Designing a minibinder against Desulfocurvibacter africanus FabA/FabZ

The target is the beta-hydroxyacyl-(acyl-carrier-protein) dehydratase FabA/FabZ from Desulfocurvibacter africanus.

Target sequence: MNRMRQEILAARLGEFGPLGEAYVGRFRFGHGFAGFAGHFPGYPLLPAVVQILVGQIVAEDLAQNETGAPLVAAAVEKAKFVREVRPGEEVLAECRRVMLKGCAGFEVRLSVNGEAASSFVLTAPQDAA

Starting minibinder sequence: GKIDFSIILDGDEDSFTLRLRRKDNNKLIDKYIKFDDFMDGIEELKEEDPEAYEAFLAFFLLGGASEEKKEARIEALKQ

Backbone model:
Amino acid sequence: MNRMRQEILAARLGEFGPLGEAYVGRFRFGHGFAGFAGHFPGYPLLPAVVQILVGQIVAEDLAQNETGAPLVAAAVEKAKFVREVRPGEEVLAECRRVMLKGCAGFEVRLSVNGEAASSFVLTAPQDAA
Amino acid sequence: GKIDFSIILDGDEDSFTLRLRRKDNNKLIDKYIKFDDFMDGIEELKEEDPEAYEAFLAFFLLGGASEEKKEARIEALKQ
């Protein structure tokens, strides 16, 4: 069991679900959230890898509801981080299905108070074989 | 030339794969890093490919931070 996943789910505000053309989740990470530990003393910031995992969790829920099958593995493409996410801020994670190079994927955008914080694309990992 | 980053998430696993692609030659490096202790995994990259390590810190781990804050965090990692 991934402890970080459990901590993220505990930070959820309400249920995941559709909003316009996106599938969304809302989160608020308090000062006691495990992801802030050591990152960074005196200046807690939500780590980039945690933001990506937040997006993955929302995408998994979308995939589960459509096919009943969980998302097994995902590669992260085109990640950009443009705004710090601090404790107590409400995070909106928006997820949309996309097609990249013939493969199904998810475009994810995180925002705080309508300001973009990060964006990335989740696709199936490509095999080298 | 910059470095492209990918994270590969494997279901319920307690780790993720950090995939680094150098834009100038398309070389790929995969590192397996635990969520609970991802700073230690990043330190291993520091020894193997310092340029990739610095690029990762600047864009991925530190995300959006000012140069002053980046310097402080990088210094903390050097302990």
């Amino acid at each position: 069991m991934n402890r970080m996943r459990q901590e993220i789910l505990a930070a959820r505000l309400g249920e995941f679900g559709p909003l316009g053309e996106a599938y969304v989740g809302r989160f608020r990470f308090g000062h006691g959230f495990a992801g802030f530990a050591g990152h960074f003393p005196g200046y807690p910031l939500l780590p980039a890898v945690v933001q990506i995992l937040v997006g993955q969790i929302v995408a998994e829920d979308l995939a589960q509801n459509e096919t009943g099958a969980p998302l097994v593995a995902a590669a992260v493409e085109k990640a950009k981080f443009v705004r710090e996410v601090r404790p107590g801020e409400e995070v909106l994670a928006e997820c949309r299905r996309v097609m990249l190079k013939g493969c199904a994927g998810f475009e994810v955008r995180l925002s705080v108070n309508g300001e973009a914080a990060s964006s990335f694309v989740l696709t199936a990992p490509q095999d080298a074989a | 030339g910059k470095i492209d980053f990918s994270i590969i998430l494997d279901g319920d696993e307690d780790s993720f794969t950090l995939r680094l692609r150098r834009k100038d030659n398309n070389k790929l490096i995969d590192k397996y890093i635990k969520f609970d202790d991802f700073m230690d995994g990043i330190e291993e990259l520091k020894e193997e490919d310092p340029e990739a390590y610095e690029a990762f810190l600047a864009f991925f781990l530190l995300g959006g931070a000012s140069e002053e804050k980046k310097e402080a965090r990088i210094e903390a990692l050097k302990q």

All structures and binding changes described here are computational predictions, not experimental observations.

Design 1. The starting binder, the first parent sequence, receives L9Y, I33L and K69Q. L9, on its first strand, rests against target I52, L53 and Q56. I33 has no consistent contact, and K69 grazes target E84. This variant is predicted to bind about as well as the parent and is set aside. It cannot be placed reliably on the target, so the fit of the tyrosine is uncertain.

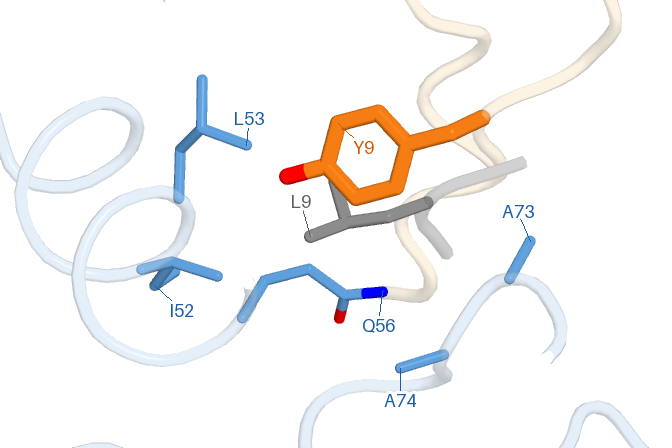
L9Y, with the old side chain in gray, the new one in orange, and target I52, L53, Q56 and A74 in blue. These views use one predicted model apiece and draw its polar contacts as dashes; the text follows the consensus of the predictions, so the two can differ.

Design 2. D12W and D36E alter loop aspartates that brush target N2 and R3, respectively. The pair is computed to be affinity-neutral and is not kept. W12 lies against target M1 and R5, while binder G11 trades a backbone hydrogen bond with target V72 for one with N2. Gains and losses may cancel.

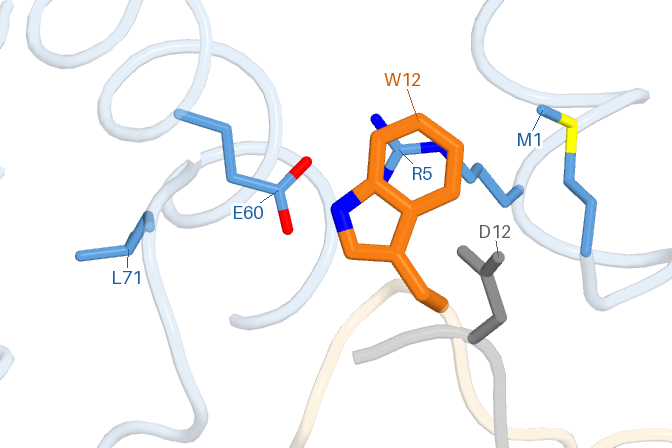
D12W with target M1, R5, E60 and L71.

Design 3. M39F replaces a methionine on the first helix that has no regular partner on the target. If it is applied, predicted binding stays flat, so the parent is unchanged. The binder shifts, gaining hydrogen bonds to target N2 and R3 but losing those to R5, A74 and V76. F39 itself finds no lasting contact.

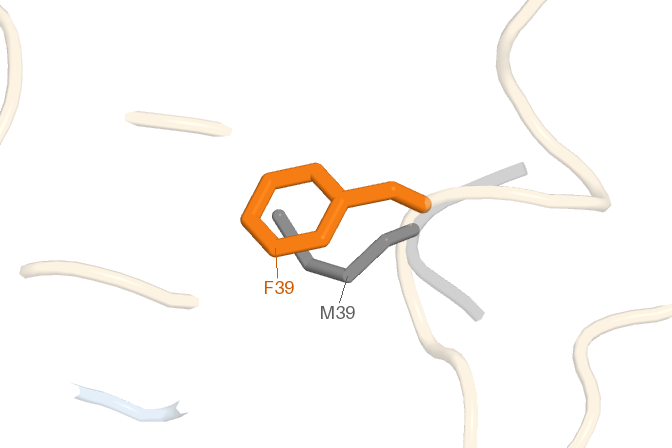
M39F, with no target residue near enough to be drawn.

Design 4. S6I, G11W and G64H are made together. The G11 backbone hydrogen-bonds to target R5 and V72, whereas S6 only skims target V76, and G64 target F81 and E84. The variant is a weaker predicted binder and is dropped. Its bound position is unresolved, but bulky residues may crowd loops that glycine lets sit close to the target.

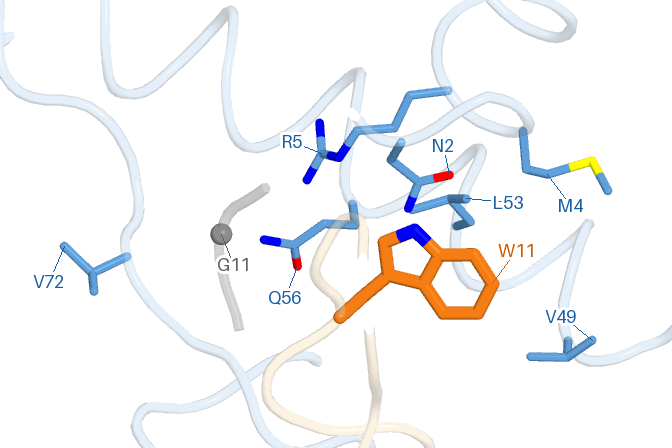
G11W laid onto the earlier design's pose, with target N2, M4, R5, Q56 and V72.

Design 5. I8D is combined with L9Y. I8 lightly touches target A74, A75 and P125, and L9 sits on target I52, L53 and Q56. The prediction classes the pair as affinity-reducing, and it is discarded. No dependable complex emerges. Since L9Y was tolerated in design 1, suspicion falls on aspartate, a poor strand former, although the accompanying mutations differ.

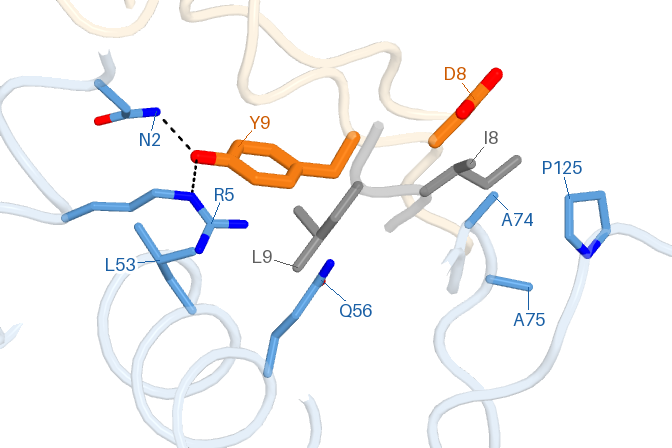
L9Y and I8D with target L53, Q56, A74, A75 and P125.

Design 6. F59E puts an acid on the second helix, where phenylalanine only grazes target F81. With this mutation, predicted binding goes up, and the design becomes the parent sequence. E59 is just as marginal at the interface, but binder D36 now hydrogen-bonds to the backbone of target R3 and M4, and binder L57 meets target F40. The benefit seems indirect, perhaps a small change in how the binder sits.

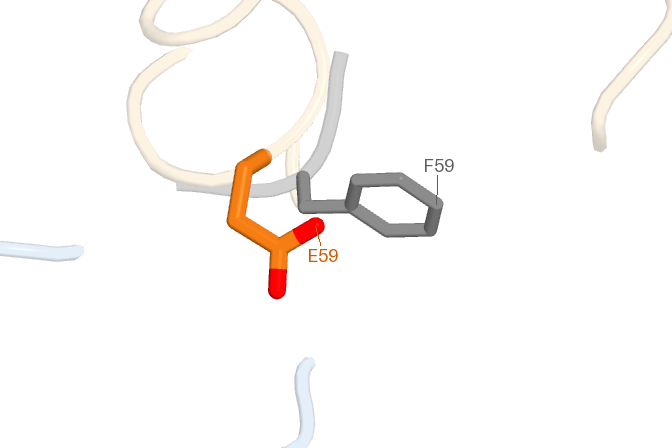
F59E, with no target residue within drawing distance.

Design 7. The mutations are I8V, F35W and R73L. I8 brushes target A74, and loop residue F35 covers target M4, V49 and L53. R73, on the third helix, lies against target Y43 and forms a salt bridge with E84. The variant is a stronger predicted binder and becomes the parent sequence. V8 reaches target P125, W35 covers the same patch with a larger ring, and L73 contacts target F40 and Y43. Better hydrophobic coverage plausibly outweighs the lost salt bridge, though no single mutation can be credited.

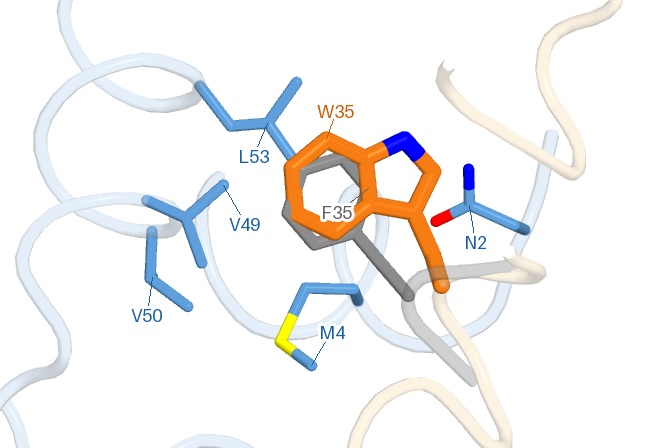
F35W with target N2, M4, V49, V50 and L53.

Design 8. G11A adds a methyl group to a loop glycine that now only skims target V72 and A73. It is modelled as affinity-neutral and is not retained. A11 touches target V72 and makes a backbone hydrogen bond with it, while a salt bridge between binder R19 and target D127 disappears. A small side chain apparently fits here without net benefit.

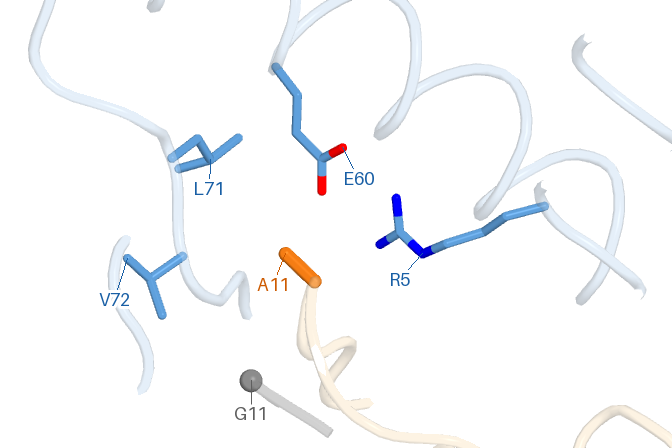
G11A, with the old binder laid onto the new pose beside target R5, E60, L71 and V72.

Design 9. E13L, W35L and K69R come together. The E13 backbone bonds to target N2, W35 covers target M4, V49 and L53, and K69 leans on target Y43. If these are applied, predicted binding falls sharply, so the parent stands. The complex is too uncertain to read, but leucine may underfill the patch that accepts phenylalanine or tryptophan from binder position 35.

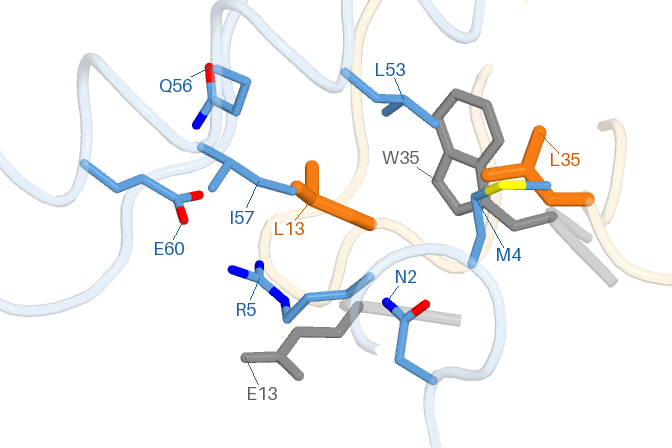
E13L and W35L with target N2, M4, R5, L53 and E60.

Design 10. E13D, D36S and L62T each shorten a side chain. E13 bonds through its backbone to target N2, D36 bonds to the backbone of target R3, and L62 rests on target F40. The variant is predicted to be a much weaker binder and is dropped. It has no reliable placement. Losing the aspartate's hydrogen bond or the leucine's nonpolar contact could each contribute.

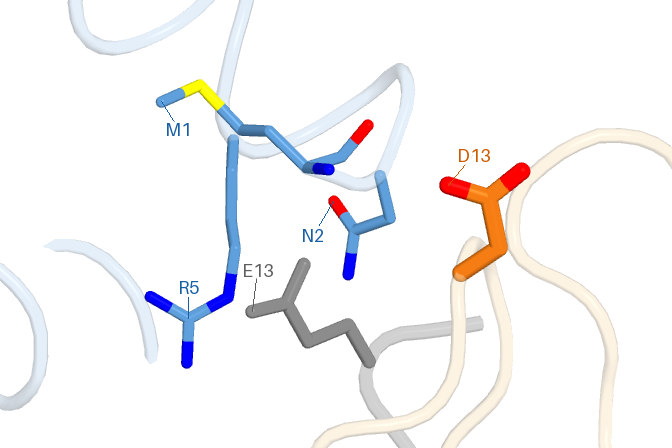
E13D with target M1, N2 and R5.

Design 11. E13R is paired with M39F. E13 offers only its backbone bond to target N2, and M39 in this parent touches target H39. The pair is computed to be strongly affinity-enhancing and enters the parent sequence. R13 forms a salt bridge with target E60 and adds a backbone bond to R5, despite lying near that residue's like charge. F39 spreads over target G35, A37 and H39. Charge pairing is an attractive explanation, since M39F alone was neutral. However, F39 made no steady contact in that earlier parent, so both mutations may matter here.

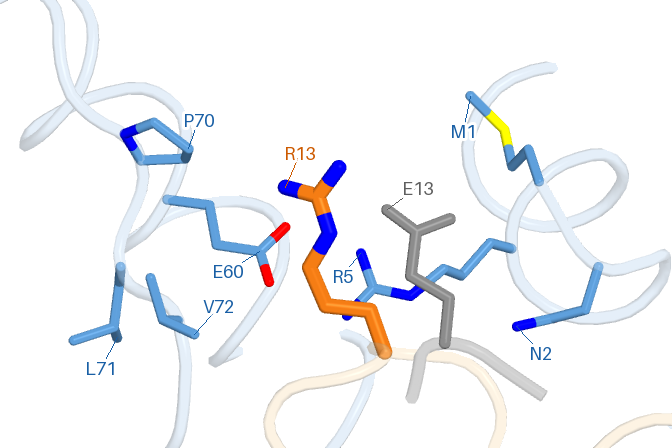
E13R with target N2, R5, E60 and L71.

Design 12. L9T accompanies G63I. L9 nestles among target I52, Q56, A74 and V76, while loop residue G63 brushes target A48, F81 and R83. With both applied, binding is expected to drop steeply, and neither is kept. No trustworthy structure results. Threonine may be too short and polar for the pocket, and isoleucine may strain the loop.

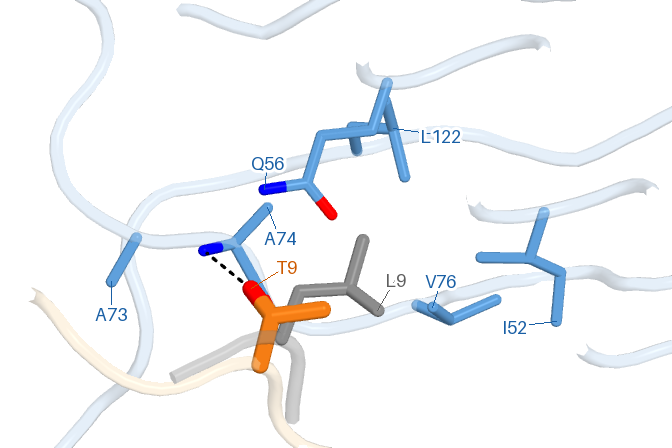
L9T with target I52, Q56, A74, V76 and L122.

Design 13. F60V and L61N change neighbors on the second helix. F60 contacts target I52 and F81 and makes backbone hydrogen bonds with A48 and V49, while L61 lies on target F40 and P47. The variant is a far weaker predicted binder and is discarded. V60 loses those bonds and hardly reaches the target. N61 gains hydrogen bonds to target H39 and the A48 backbone, which apparently cannot replace the lost packing and backbone anchoring.

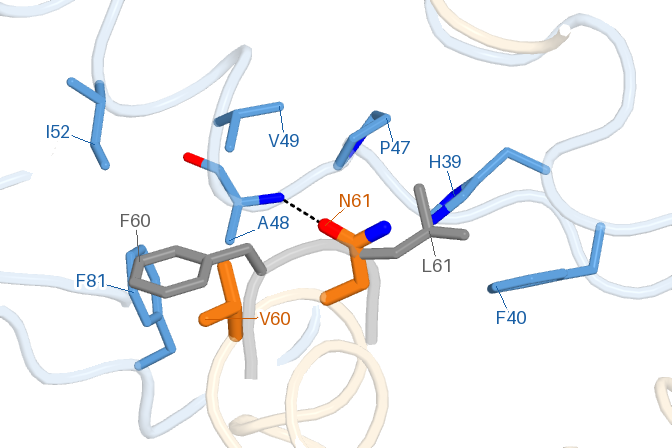
L61N and F60V with target H39, P47, A48, V49, I52 and F81.

Design 14. L9Q, D14A and F60Y are combined. L9 fills the pocket by target I52 and V76, D14 hydrogen-bonds to target N2, and F60 meets target I52 and F81. The set is predicted to be strongly affinity-reducing, and the parent stays. The new contacts cannot be assigned with confidence, but bringing two polar groups up against target I52 is a likely cost.

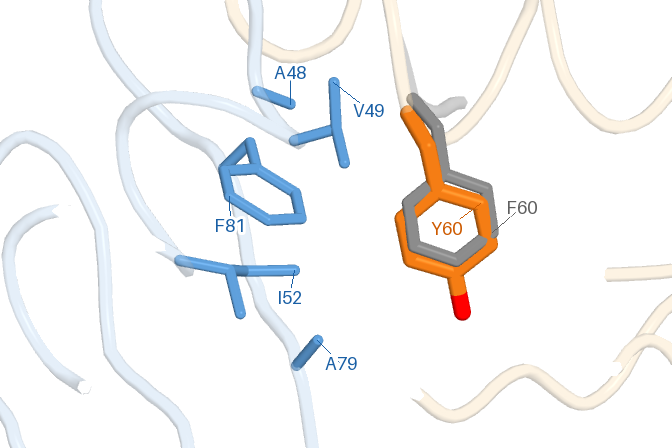
F60Y with target A48, V49, I52, A79 and F81.

Design 15. S6A and L9F both lie on the first strand, where S6 has no stable contact and L9 touches target I52, Q56, A74 and V76. If they are applied, modelled binding goes down, so they are left out. F9 keeps the backbone bond to target A74 and reaches L53, but no longer packs against A74 or V76. A rigid ring may suit this pocket less well than an aliphatic chain.

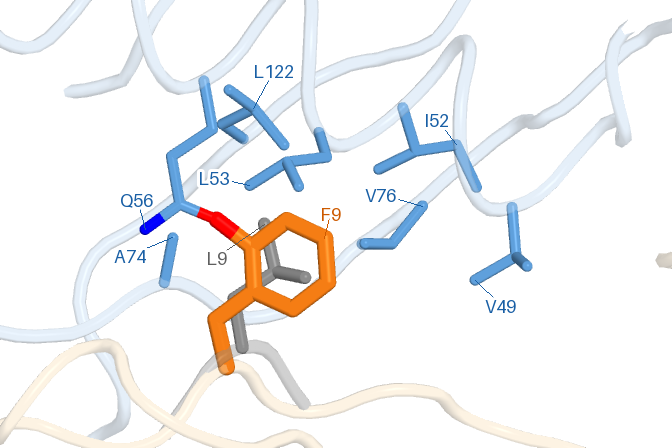
L9F with target I52, L53, Q56, A74 and V76.

Design 16. E43H is made with L73Y. E43 grazes target H39, and L73 spans target F40 and Y43. This variant is computed to bind much more weakly and is not kept. H43 has no steady partner, Y73 retains only target F40, and binder L77 loses its contact with that ring. Tyrosine may unseat the third helix, although the histidine's share is unknown.

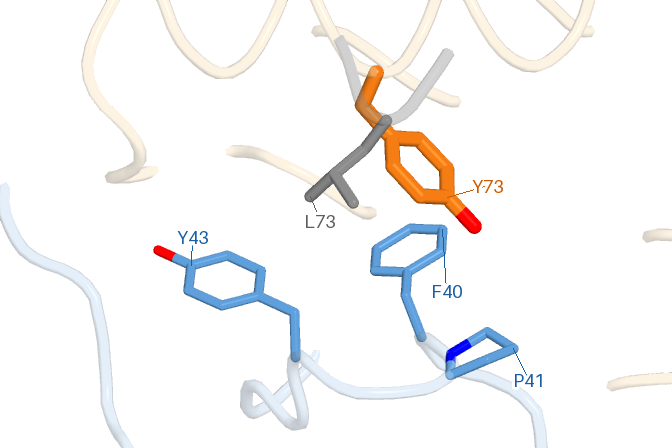
L73Y with target F40, P41 and Y43.

Design 17. L9M is joined by F38L. L9 occupies its pocket around target I52 and V76, and F38, on the first helix, covers target M4, P47, V49 and V50. The prediction marks the pair as affinity-enhancing, and the design becomes the parent sequence. M9 reaches target L53 while holding I52, Q56 and V76. L38 touches only target V49, but binder W35 picks up target V50. Flexible methionine may follow the pocket more closely, or the smaller L38 may let its neighbors settle.

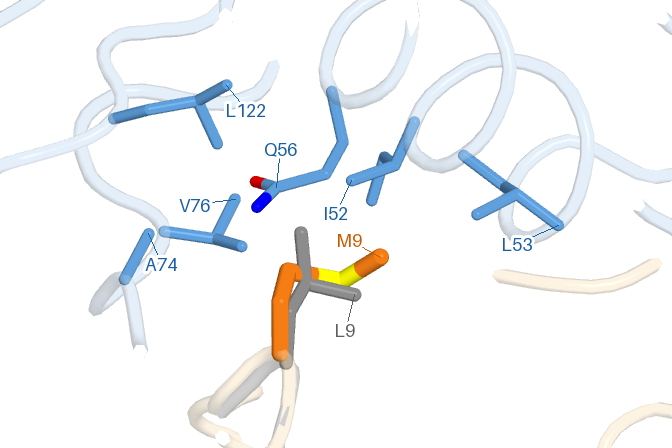
L9M with target I52, L53, Q56, A74 and V76.

Design 18. M9Q, F16M and L77R replace three nonpolar residues. M9 contacts target I52, L53, Q56 and V76, F16 sits on target V49, and L77 on target F40. With these mutations, predicted binding falls a long way, and the parent is retained. The Q9 side chain keeps only target Q56, whereas M16 and R77 hold their partners and R77 adds a bond to the backbone of target G38. Lost hydrophobic contact at binder position 9 is the likeliest cause, though it is not isolated.

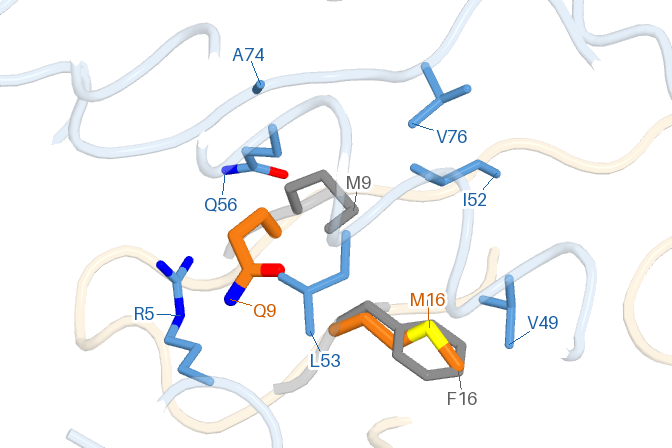
M9Q and F16M with target V49, I52, L53, Q56 and V76.

Design 19. D14N and L77K alter a loop residue bonded to target N2 and a helix residue resting on target F40. In predicted binding the variant is about level with the parent, and it is not adopted. N14 preserves the hydrogen bond, and K77 still lies on target F40 while bonding to H39. Both replacements seem able to do the old residue's job.

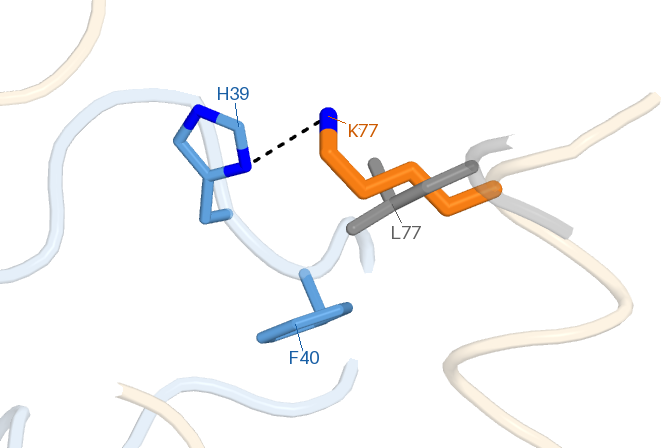
L77K with target H39 and F40.

Design 17 is the best overall, with a confidently modelled interface and far stronger predicted binding than the starting binder. It carries I8V, L9M, E13R, F35W, F38L, M39F, F59E and R73L.

Final sequence: GKIDFSIVMDGDRDSFTLRLRRKDNNKLIDKYIKWDDLFDGIEELKEEDPEAYEAFLAEFLLGGASEEKKEALIEALKQ

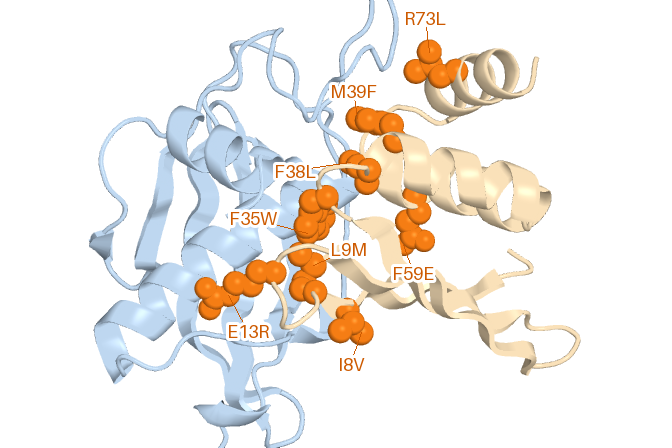
The final complex, with the target in pale blue, the binder in pale orange, and side chains that differ from the start as orange spheres.

The predictions favor a binder that combines backbone hydrogen bonds with close hydrophobic packing. Binder I7 and M9 pair with the target strand at V76 and A74, F60 bonds to target A48 and V49, and G64 to target F81 and E84. The nonpolar target surface around V49, I52 and L53 is best covered by methionine or leucine at binder position 9, a large aromatic at 35 and phenylalanine at 60, supported by F16 and L38. The target loop from G35 to P47 suits binder F39 and leucines at 61, 62, 73 and 77, with lysine tolerated at 77. At the polar edge, the favored designs place binder R13 against target E60, and hydrogen-bonding side chains at 14 and 36 against target N2 to M4.

The predictions generally disfavor short or polar residues at binder position 9, and aromatics there bring no gain. They also argue against valine or tyrosine at 60, leucine at 35, tyrosine at 73, small polar residues at 36 and 62, and bulky replacements for the glycines at 11, 63 and 64. These cautions all come from combined mutations, so each remains an inference.